# Editing a minibinder against an antibiotic biosynthesis monooxygenase

The starting design is a 79-residue helical minibinder that lays its second helix across an antibiotic biosynthesis monooxygenase from Bacteroidota, possibly one domain of the full protein. Nothing here was measured: structures and binding effects alike are computed.

Target: MITVKVTYTVQPAFAQQNLENIRRFMKDFREMEGFQYAVYTSADGNTFTHISHHNDAAVQQRVLAVPSFLAFQQQRDASGLTGEPQIEVLHLADAVRPII

Starting binder: DKKKKFLKKFKELLKKFKKAVSKALKDSSGSGGESLDEAITYFYKMNWYLRVLAKQDSMSPEEYQEIQKEMQELLLKIQ

In silico complex, binder last:
Amino acid sequence: MITVKVTYTVQPAFAQQNLENIRRFMKDFREMEGFQYAVYTSADGNTFTHISHHNDAAVQQRVLAVPSFLAFQQQRDASGLTGEPQIEVLHLADAVRPII
Amino acid sequence: DKKKKFLKKFKELLKKFKKAVSKALKDSSGSGGESLDEAITYFYKMNWYLRVLAKQDSMSPEEYQEIQKEMQELLLKIQ
């Protein structure tokens, strides 16, 4: 299982649009299998954390190629991020229920 | 200058990515380890720089596609 955490901060004016773009790609993701994907926001709504779990590399590559997700990335990056996104690979230590 | 800085940073990340991939291929386990984690981290970081460079016209669409394909192929080899 491949787990990646991505954290980034958007300009406040873009935060609502970013959420709408996330809802769009999450709709497409719900039609797919073999991964889990969650998005969290900070209290001010401007910092986003995406945590993804993929069964394997093939699933990960399919998820990263989804057109609505690519469109989300293009729009987010065009909005002017306040800094480089923070990326961390995680290893599942334990879970109450299966992640996938 | 800002463009030159991003290109330099991308090239540094690409070099580190290729080194991490090479190291992961030498591990007999071929499974999750420090080299694999590093390669995945660099892959995500490079993708961000790559999108910024393409937006700044610092990279042709053909160069962008070729680099993106190479990065994806290398990452698949170690997973």

On binder helix 2, D37, I40, T41 and Y44 cover the target's strands, around V4, V6, I87, V89 and the loop residue H91. Binder W48 and Y49 meet the target's L81–P85 loop, while R51 and K55 face its Q73–A78 helical stretch. Binder L76 and Q79 lie by target A57.

Each step edits the binder of the incumbent, the best design so far, and is compared with it.

## Step 1: R51→K + K55→R + L76→R

What follows from swapping two basic residues on helix 2 and adding another on helix 3?

Result: A large predicted loss, with no reliable pose. Binder R51 had formed a salt bridge with target D77, K55 had touched target A78, and L76 had rested on target A57 and Q61. Lysine may replace arginine's broad charged group poorly, but no edit is isolated.

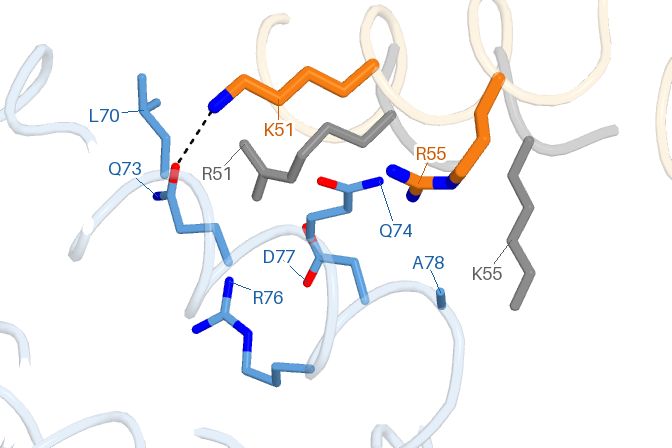
R51→K and K55→R near target Q73, D77 and A78, with old side chains gray, new ones orange and target residues blue. In every panel, a dashed line is a polar contact in that particular model; the description keeps to bonds found in a majority of the models.

## Step 2: W48→F

How does a smaller aromatic ring fare beside the target's loop?

Result: The modelled interaction gets stronger, and this becomes the incumbent. Phenylalanine keeps tryptophan's contacts with target L81, E84 and P85 and adds D77, while binder R51 reaches target Q74. The single ring probably fits better between loop and helix.

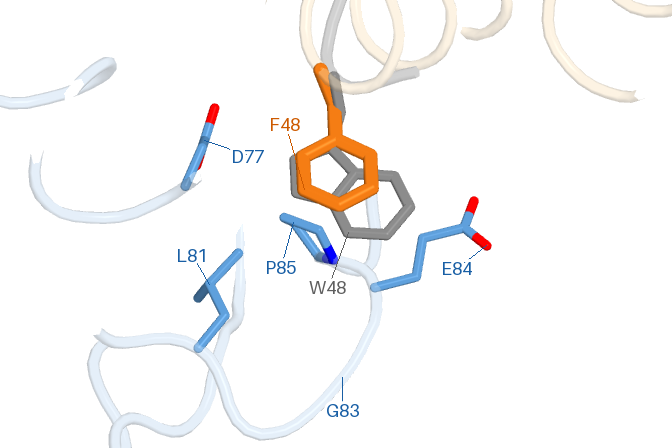
W48→F among target D77, L81, E84 and P85.

## Step 3: Y44→E + F48→Y

What happens with an acid at 44 and a hydroxyl on the ring at 48?

Result: The pair is expected to hurt badly, and no dependable pose emerges. Binder Y44 had covered target V4, V6 and I87 and hydrogen-bonded to Q60. A charge against that greasy surface is a plausible cause, though Y48 could contribute.

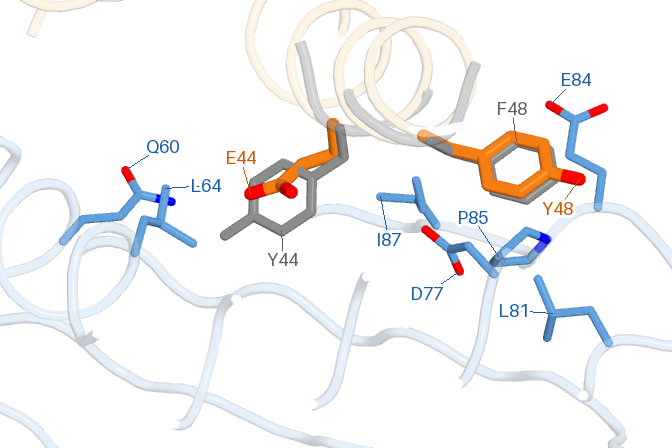
F48→Y and Y44→E with target Q60, L64, D77, L81 and I87.

## Step 4: L76→A

What does trimming this helix 3 leucine do?

Result: Predicted binding is about the same, so the incumbent stays. Alanine gives up the contacts with target A57 and Q61, while binder K45 picks up target I87. The leucine's packing appears dispensable.

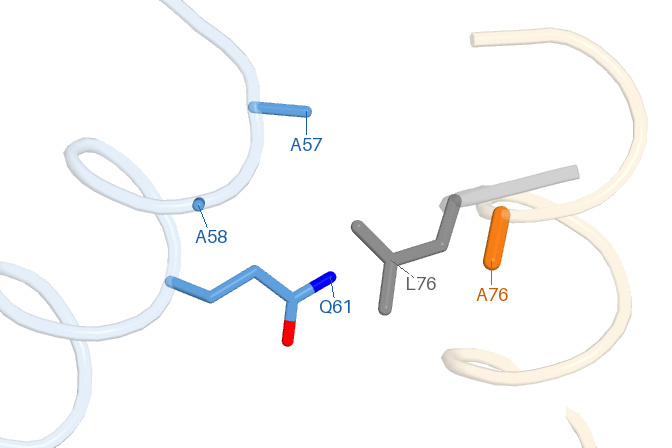
L76→A beside target A57, A58 and Q61.

## Step 5: Y64→R + Q72→T

Do two polar substitutions on helix 3 matter?

Result: A predicted gain, and both are carried forward. Binder T72 packs against target Q61, which glutamine only grazed; position 64 has no lasting target contact before or after. Binder R51 loses target Q74 and L76 loses target Q61, so the contacts explain little.

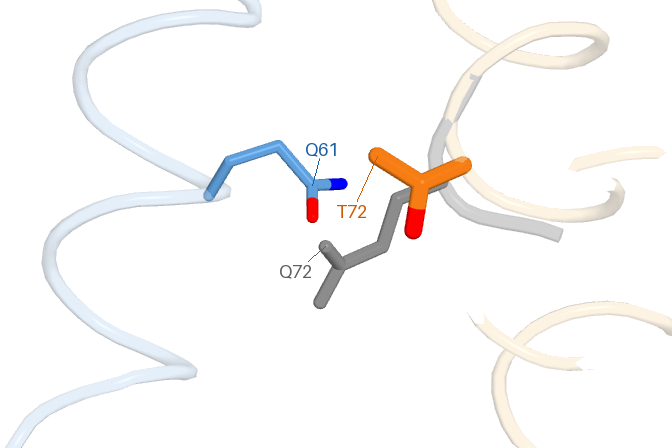
Q72→T next to target Q61.

## Step 6: I40→G

What if position 40 has no side chain?

Result: This is predicted to impair binding severely. Isoleucine's packing on target V89 gives way to a backbone hydrogen bond with target Q60. Other contacts rearrange: binder T41 reaches target V89, but Y44 loses its bond to target Q60 and F48 leaves target L81. Glycine probably leaves a hollow and loosens the helix.

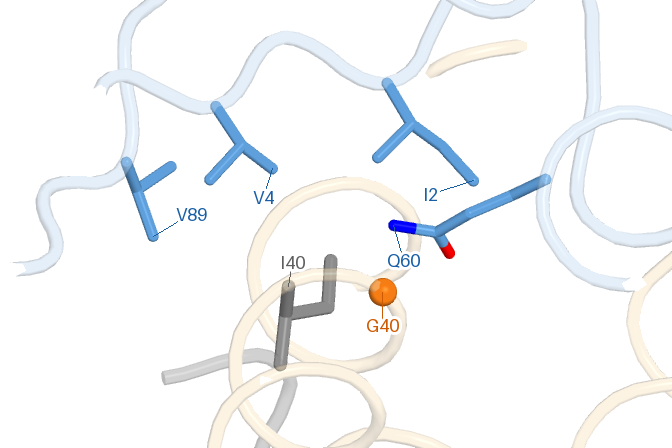
I40→G near target I2, V4, Q60 and V89.

## Step 7: D37→L

Can leucine stand in for aspartate at the edge of the strands?

Result: The modelled interaction gets much weaker. Leucine still touches target V89 and H91 but cannot hydrogen-bond to H91. Binder T41 also loses target I87, and Y44 loses target V6, suggesting that aspartate helps seat this end of the helix.

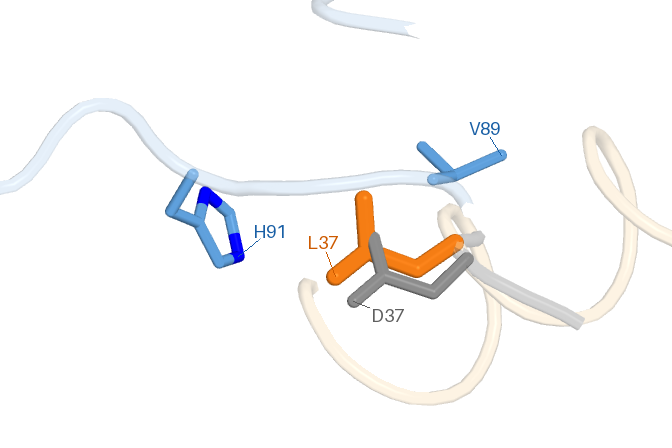
D37→L against target V89 and H91.

## Step 8: D37→N + Y44→F + K55→I

What comes of an amide at 37 and nonpolar residues at 44 and 55?

Result: A large predicted loss. Binder N37 still hydrogen-bonds to target H91, but lacks the charge. F44 keeps much of the packing while losing target V6 and the hydrogen bond to Q60. I55 touches target D77 and A78 without lysine's bond to the A78 backbone. Any of these could matter.

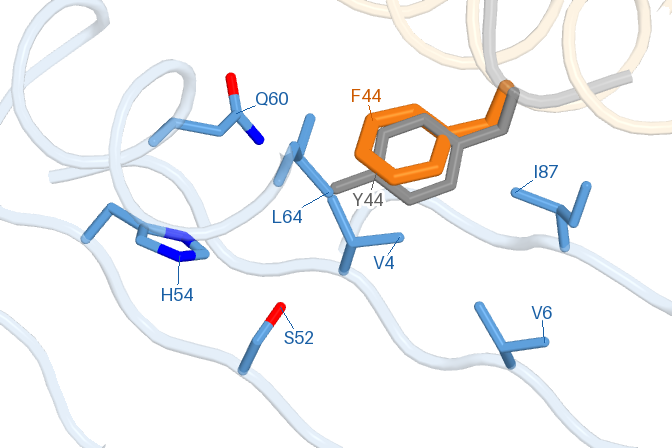
Y44→F among target V4, V6, Q60, L64 and I87.

## Step 9: D37→Y + F48→M + Q79→T

How does the binder take a ring at 37, a flexible chain at 48 and a shorter final residue?

Result: Together they are expected to hurt greatly, leaving no trustworthy pose. They replace the aspartate bonded to target H91, the ring against target L81 and P85, and the glutamine on target A57. Their effects cannot be separated.

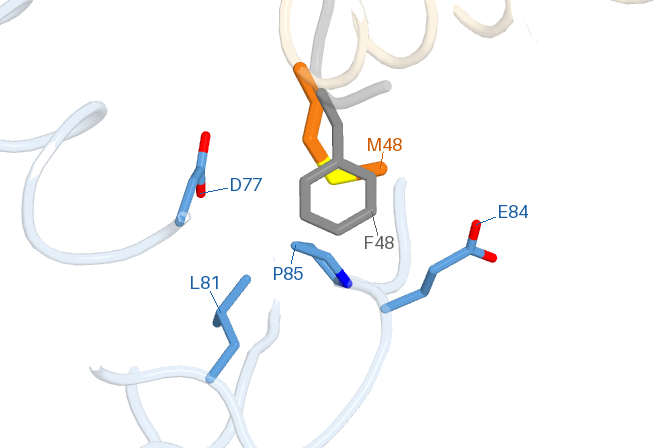
F48→M with target D77, L81, E84 and P85.

## Step 10: I40→L + F43→Y + F48→H

What about reshaping position 40 and making two rings more polar?

Result: The trio is predicted to improve binding and enters the incumbent. Binder L40 touches target V4 as well as V89. Y43 hydrogen-bonds to target Q61, which phenylalanine only brushed. H48 gives up target L81 and E84 but hydrogen-bonds to D77. Elsewhere, binder Q79 bonds to target Q60 and R51 packs against target Q74 and D77. Better pairing with the polar rim may be responsible, though no single edit can be credited.

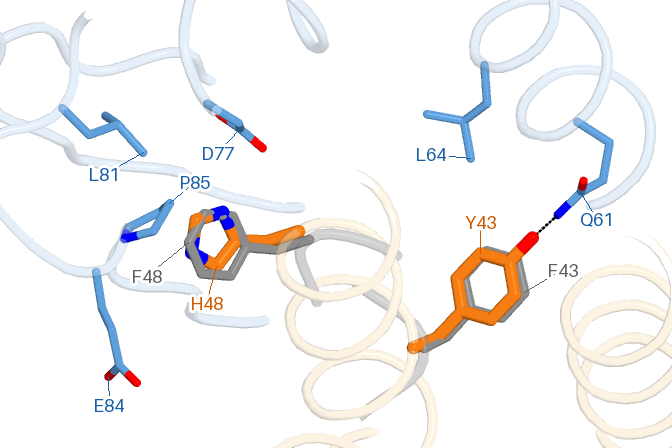
F48→H and F43→Y near target Q61, L64, D77 and P85.

## Step 11: H48→T

Can a small polar residue fill position 48?

Result: Modelled binding weakens sharply. Threonine still touches target D77 but loses the hydrogen bond to it and the contact with P85. Binder R51 also stops packing on target D77. Threonine is probably too short to span helix and loop as the rings do.

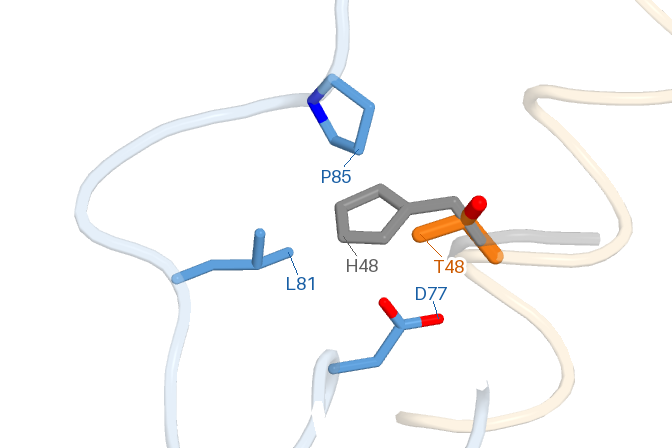
H48→T with target D77, L81 and P85.

## Step 12: Y44→H

How does histidine do in place of the central tyrosine?

Result: The predicted loss is large, and the pose becomes uncertain. Tyrosine had covered target V4, V6 and I87 while reaching Q60. A shorter, more polar ring likely cannot do both jobs.

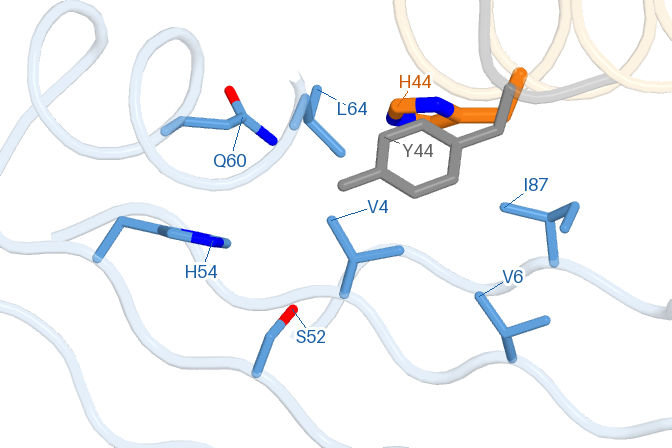
Y44→H, laid onto the earlier design's pose, among target V4, V6, Q60 and I87.

## Step 13: Y44→L + Y49→W + V52→R

What do leucine at 44 and larger residues at 49 and 52 bring?

Result: They are expected to hurt. Binder L44 packs on target V4, L64 and I87, but loses V6 and the bond to Q60. W49 touches target E84 without tyrosine's hydrogen bond, and position 52 only skims target D77 either way. Binder L40 leaves target V4, and Q79 loses its bond to target Q60. Greasy packing seems an incomplete substitute for the hydroxyls.

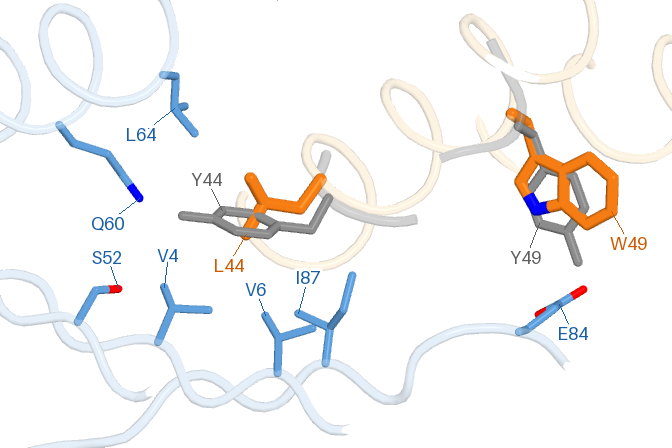
Y44→L and Y49→W with target V4, V6, L64, E84 and I87.

## Step 14: D37→H + R51→Y

What happens when two charged residues become rings?

Result: The modelled interaction gets far weaker, with no convincing pose. Binder D37 had bonded to target H91. R51 had hydrogen-bonded to target Q73 and Q74 and paired with D77, despite the like charge of target R76 nearby. Tyrosine cannot form that salt bridge, but either edit could be decisive.

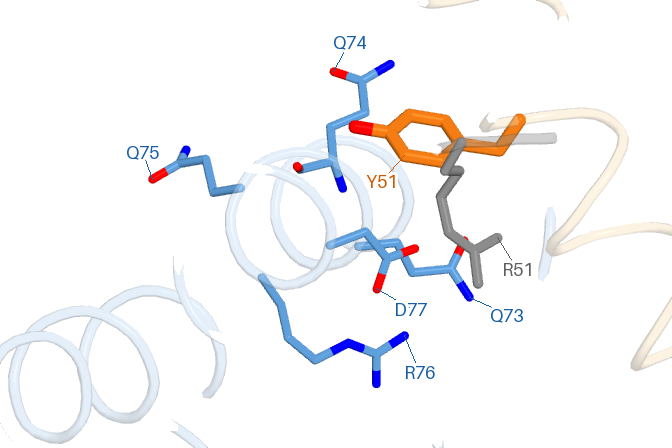
R51→Y beside target Q73, Q74, R76 and D77.

## Step 15: H48→F + K55→A + Q56→H

How does phenylalanine at 48 fare alongside two edits farther along helix 2?

Result: Little changes in predicted binding, and the incumbent stands. Binder F48 trades the hydrogen bond to target D77 for packing on L81 and E84, perhaps an even exchange. A55 touches target A78 as lysine did, and position 56 makes no stable contact.

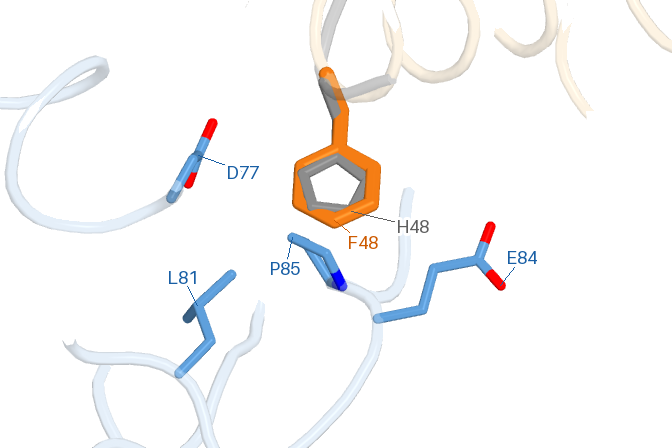
H48→F among target D77, L81, E84 and P85.

## Step 16: K5→E + T41→V + K55→A

What follows from a charge reversal on helix 1 and two small nonpolar residues on helix 2?

Result: The set is expected to help, and all three are kept. Binder V41 and A55 retain the contacts with target I87 and A78, while position 5 stays off the interface. Binder R64 gains a hydrogen bond to target Q74. Valine may suit the nonpolar I87 better than threonine does, but its share is unknown.

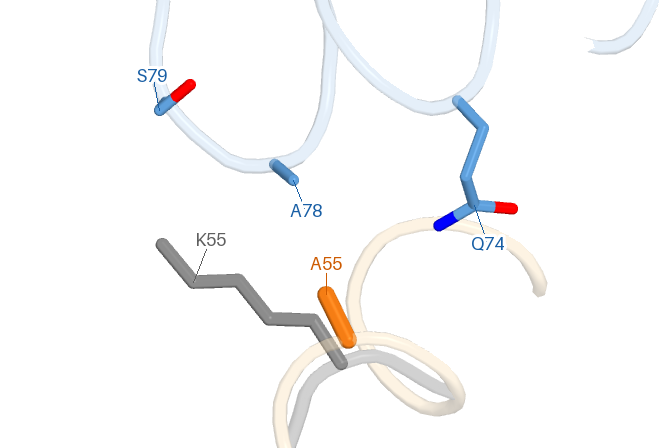
K55→A near target Q74, A78 and S79.

## Step 17: H48→F + R64→L + Q79→K

What if phenylalanine at 48 comes with edits at 64 and the binder's last residue?

Result: This is predicted to impair binding heavily. F48 makes the same trade as in step 15. Binder L64 loses arginine's bond to target Q74, and K79 keeps target A57 but loses the bond to Q60. Since F48 was tolerated in another combination, suspicion falls on the other two edits or on the accumulated loss of hydrogen bonds.

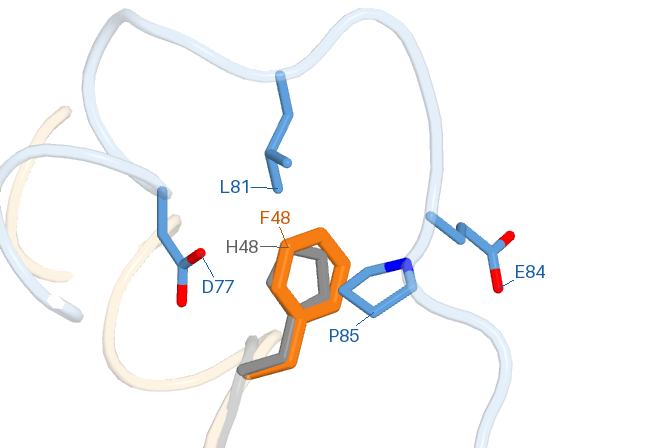
H48→F with target D77, L81, E84 and P85.

## Step 18: E66→A

Does removing an acid from helix 3 matter?

Result: There is no clear predicted gain or loss, so the edit is dropped. Neither glutamate nor alanine steadily contacts the target.

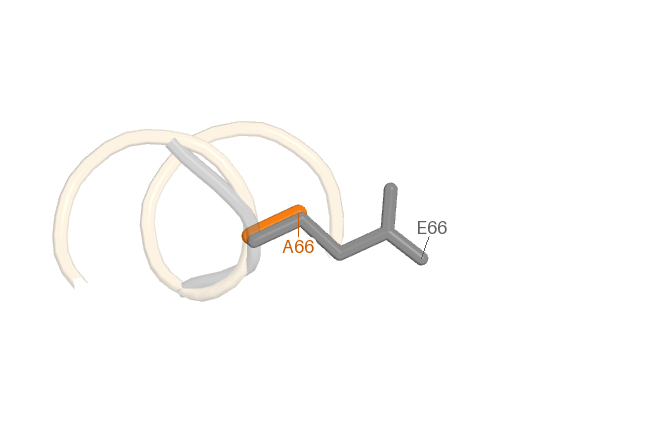
E66→A, with no target residue close enough to draw.

## Step 19: Q56→H

What does this helix 2 edit do alone?

Result: The modelled interaction is essentially unchanged, and the incumbent remains. Neither side chain engages the target consistently.

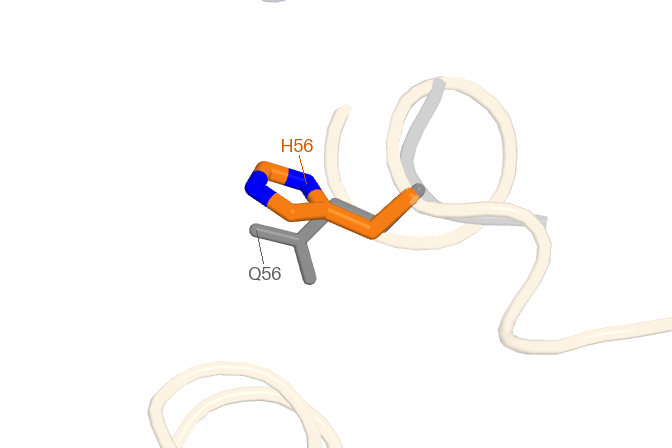
Q56→H, with no target residue near enough to show.

## The final design

The best design comes from step 16 and carries K5→E + I40→L + T41→V + F43→Y + W48→H + K55→A + Y64→R + Q72→T. It is predicted to bind far better than the start, and its interface is modelled with confidence.

Final binder: DKKKEFLKKFKELLKKFKKAVSKALKDSSGSGGESLDEALVYYYKMNHYLRVLAAQDSMSPEERQEIQKEMTELLLKIQ

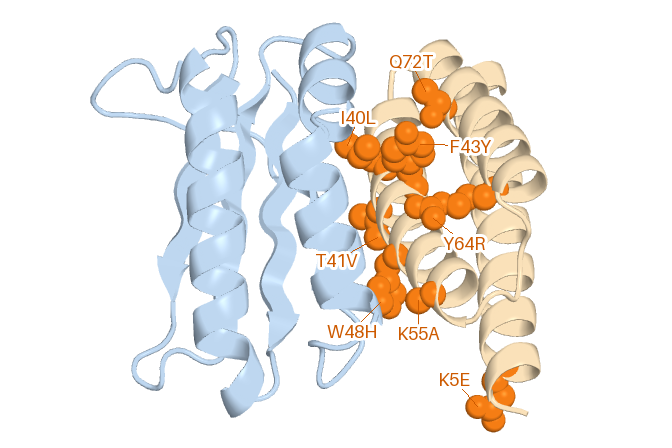
The final complex, target pale blue and binder pale orange, with side chains that differ from the start as orange spheres.

## What this target wants

The predictions favor a helix with a nonpolar center and hydrogen-bonding edges. Over target V4, V6, I87 and V89, they favor aliphatic residues at binder 40 and 41 and tyrosine at 44, whose hydroxyl reaches target Q60. Binder 48 does best with a compact ring, histidine or phenylalanine, between target D77 and P85.

Around that center, they favor aspartate at binder 37 for target H91 and arginine at 51 for target D77. Binder Y43, Y49, R64 and Q79 add hydrogen bonds to target Q61, E84, Q74 and Q60 respectively, and T72 packs on target Q61. Those five positions and 51 were only edited in groups, so their individual worth is less certain. Binder 55, 56, 66 and 76 appear tolerant.

The clearest things to avoid, each a large predicted loss on its own, are leucine at 37, glycine at 40, histidine at 44 and threonine at 48. Every variant that replaced binder D37, Y44 or R51 was predicted to bind worse.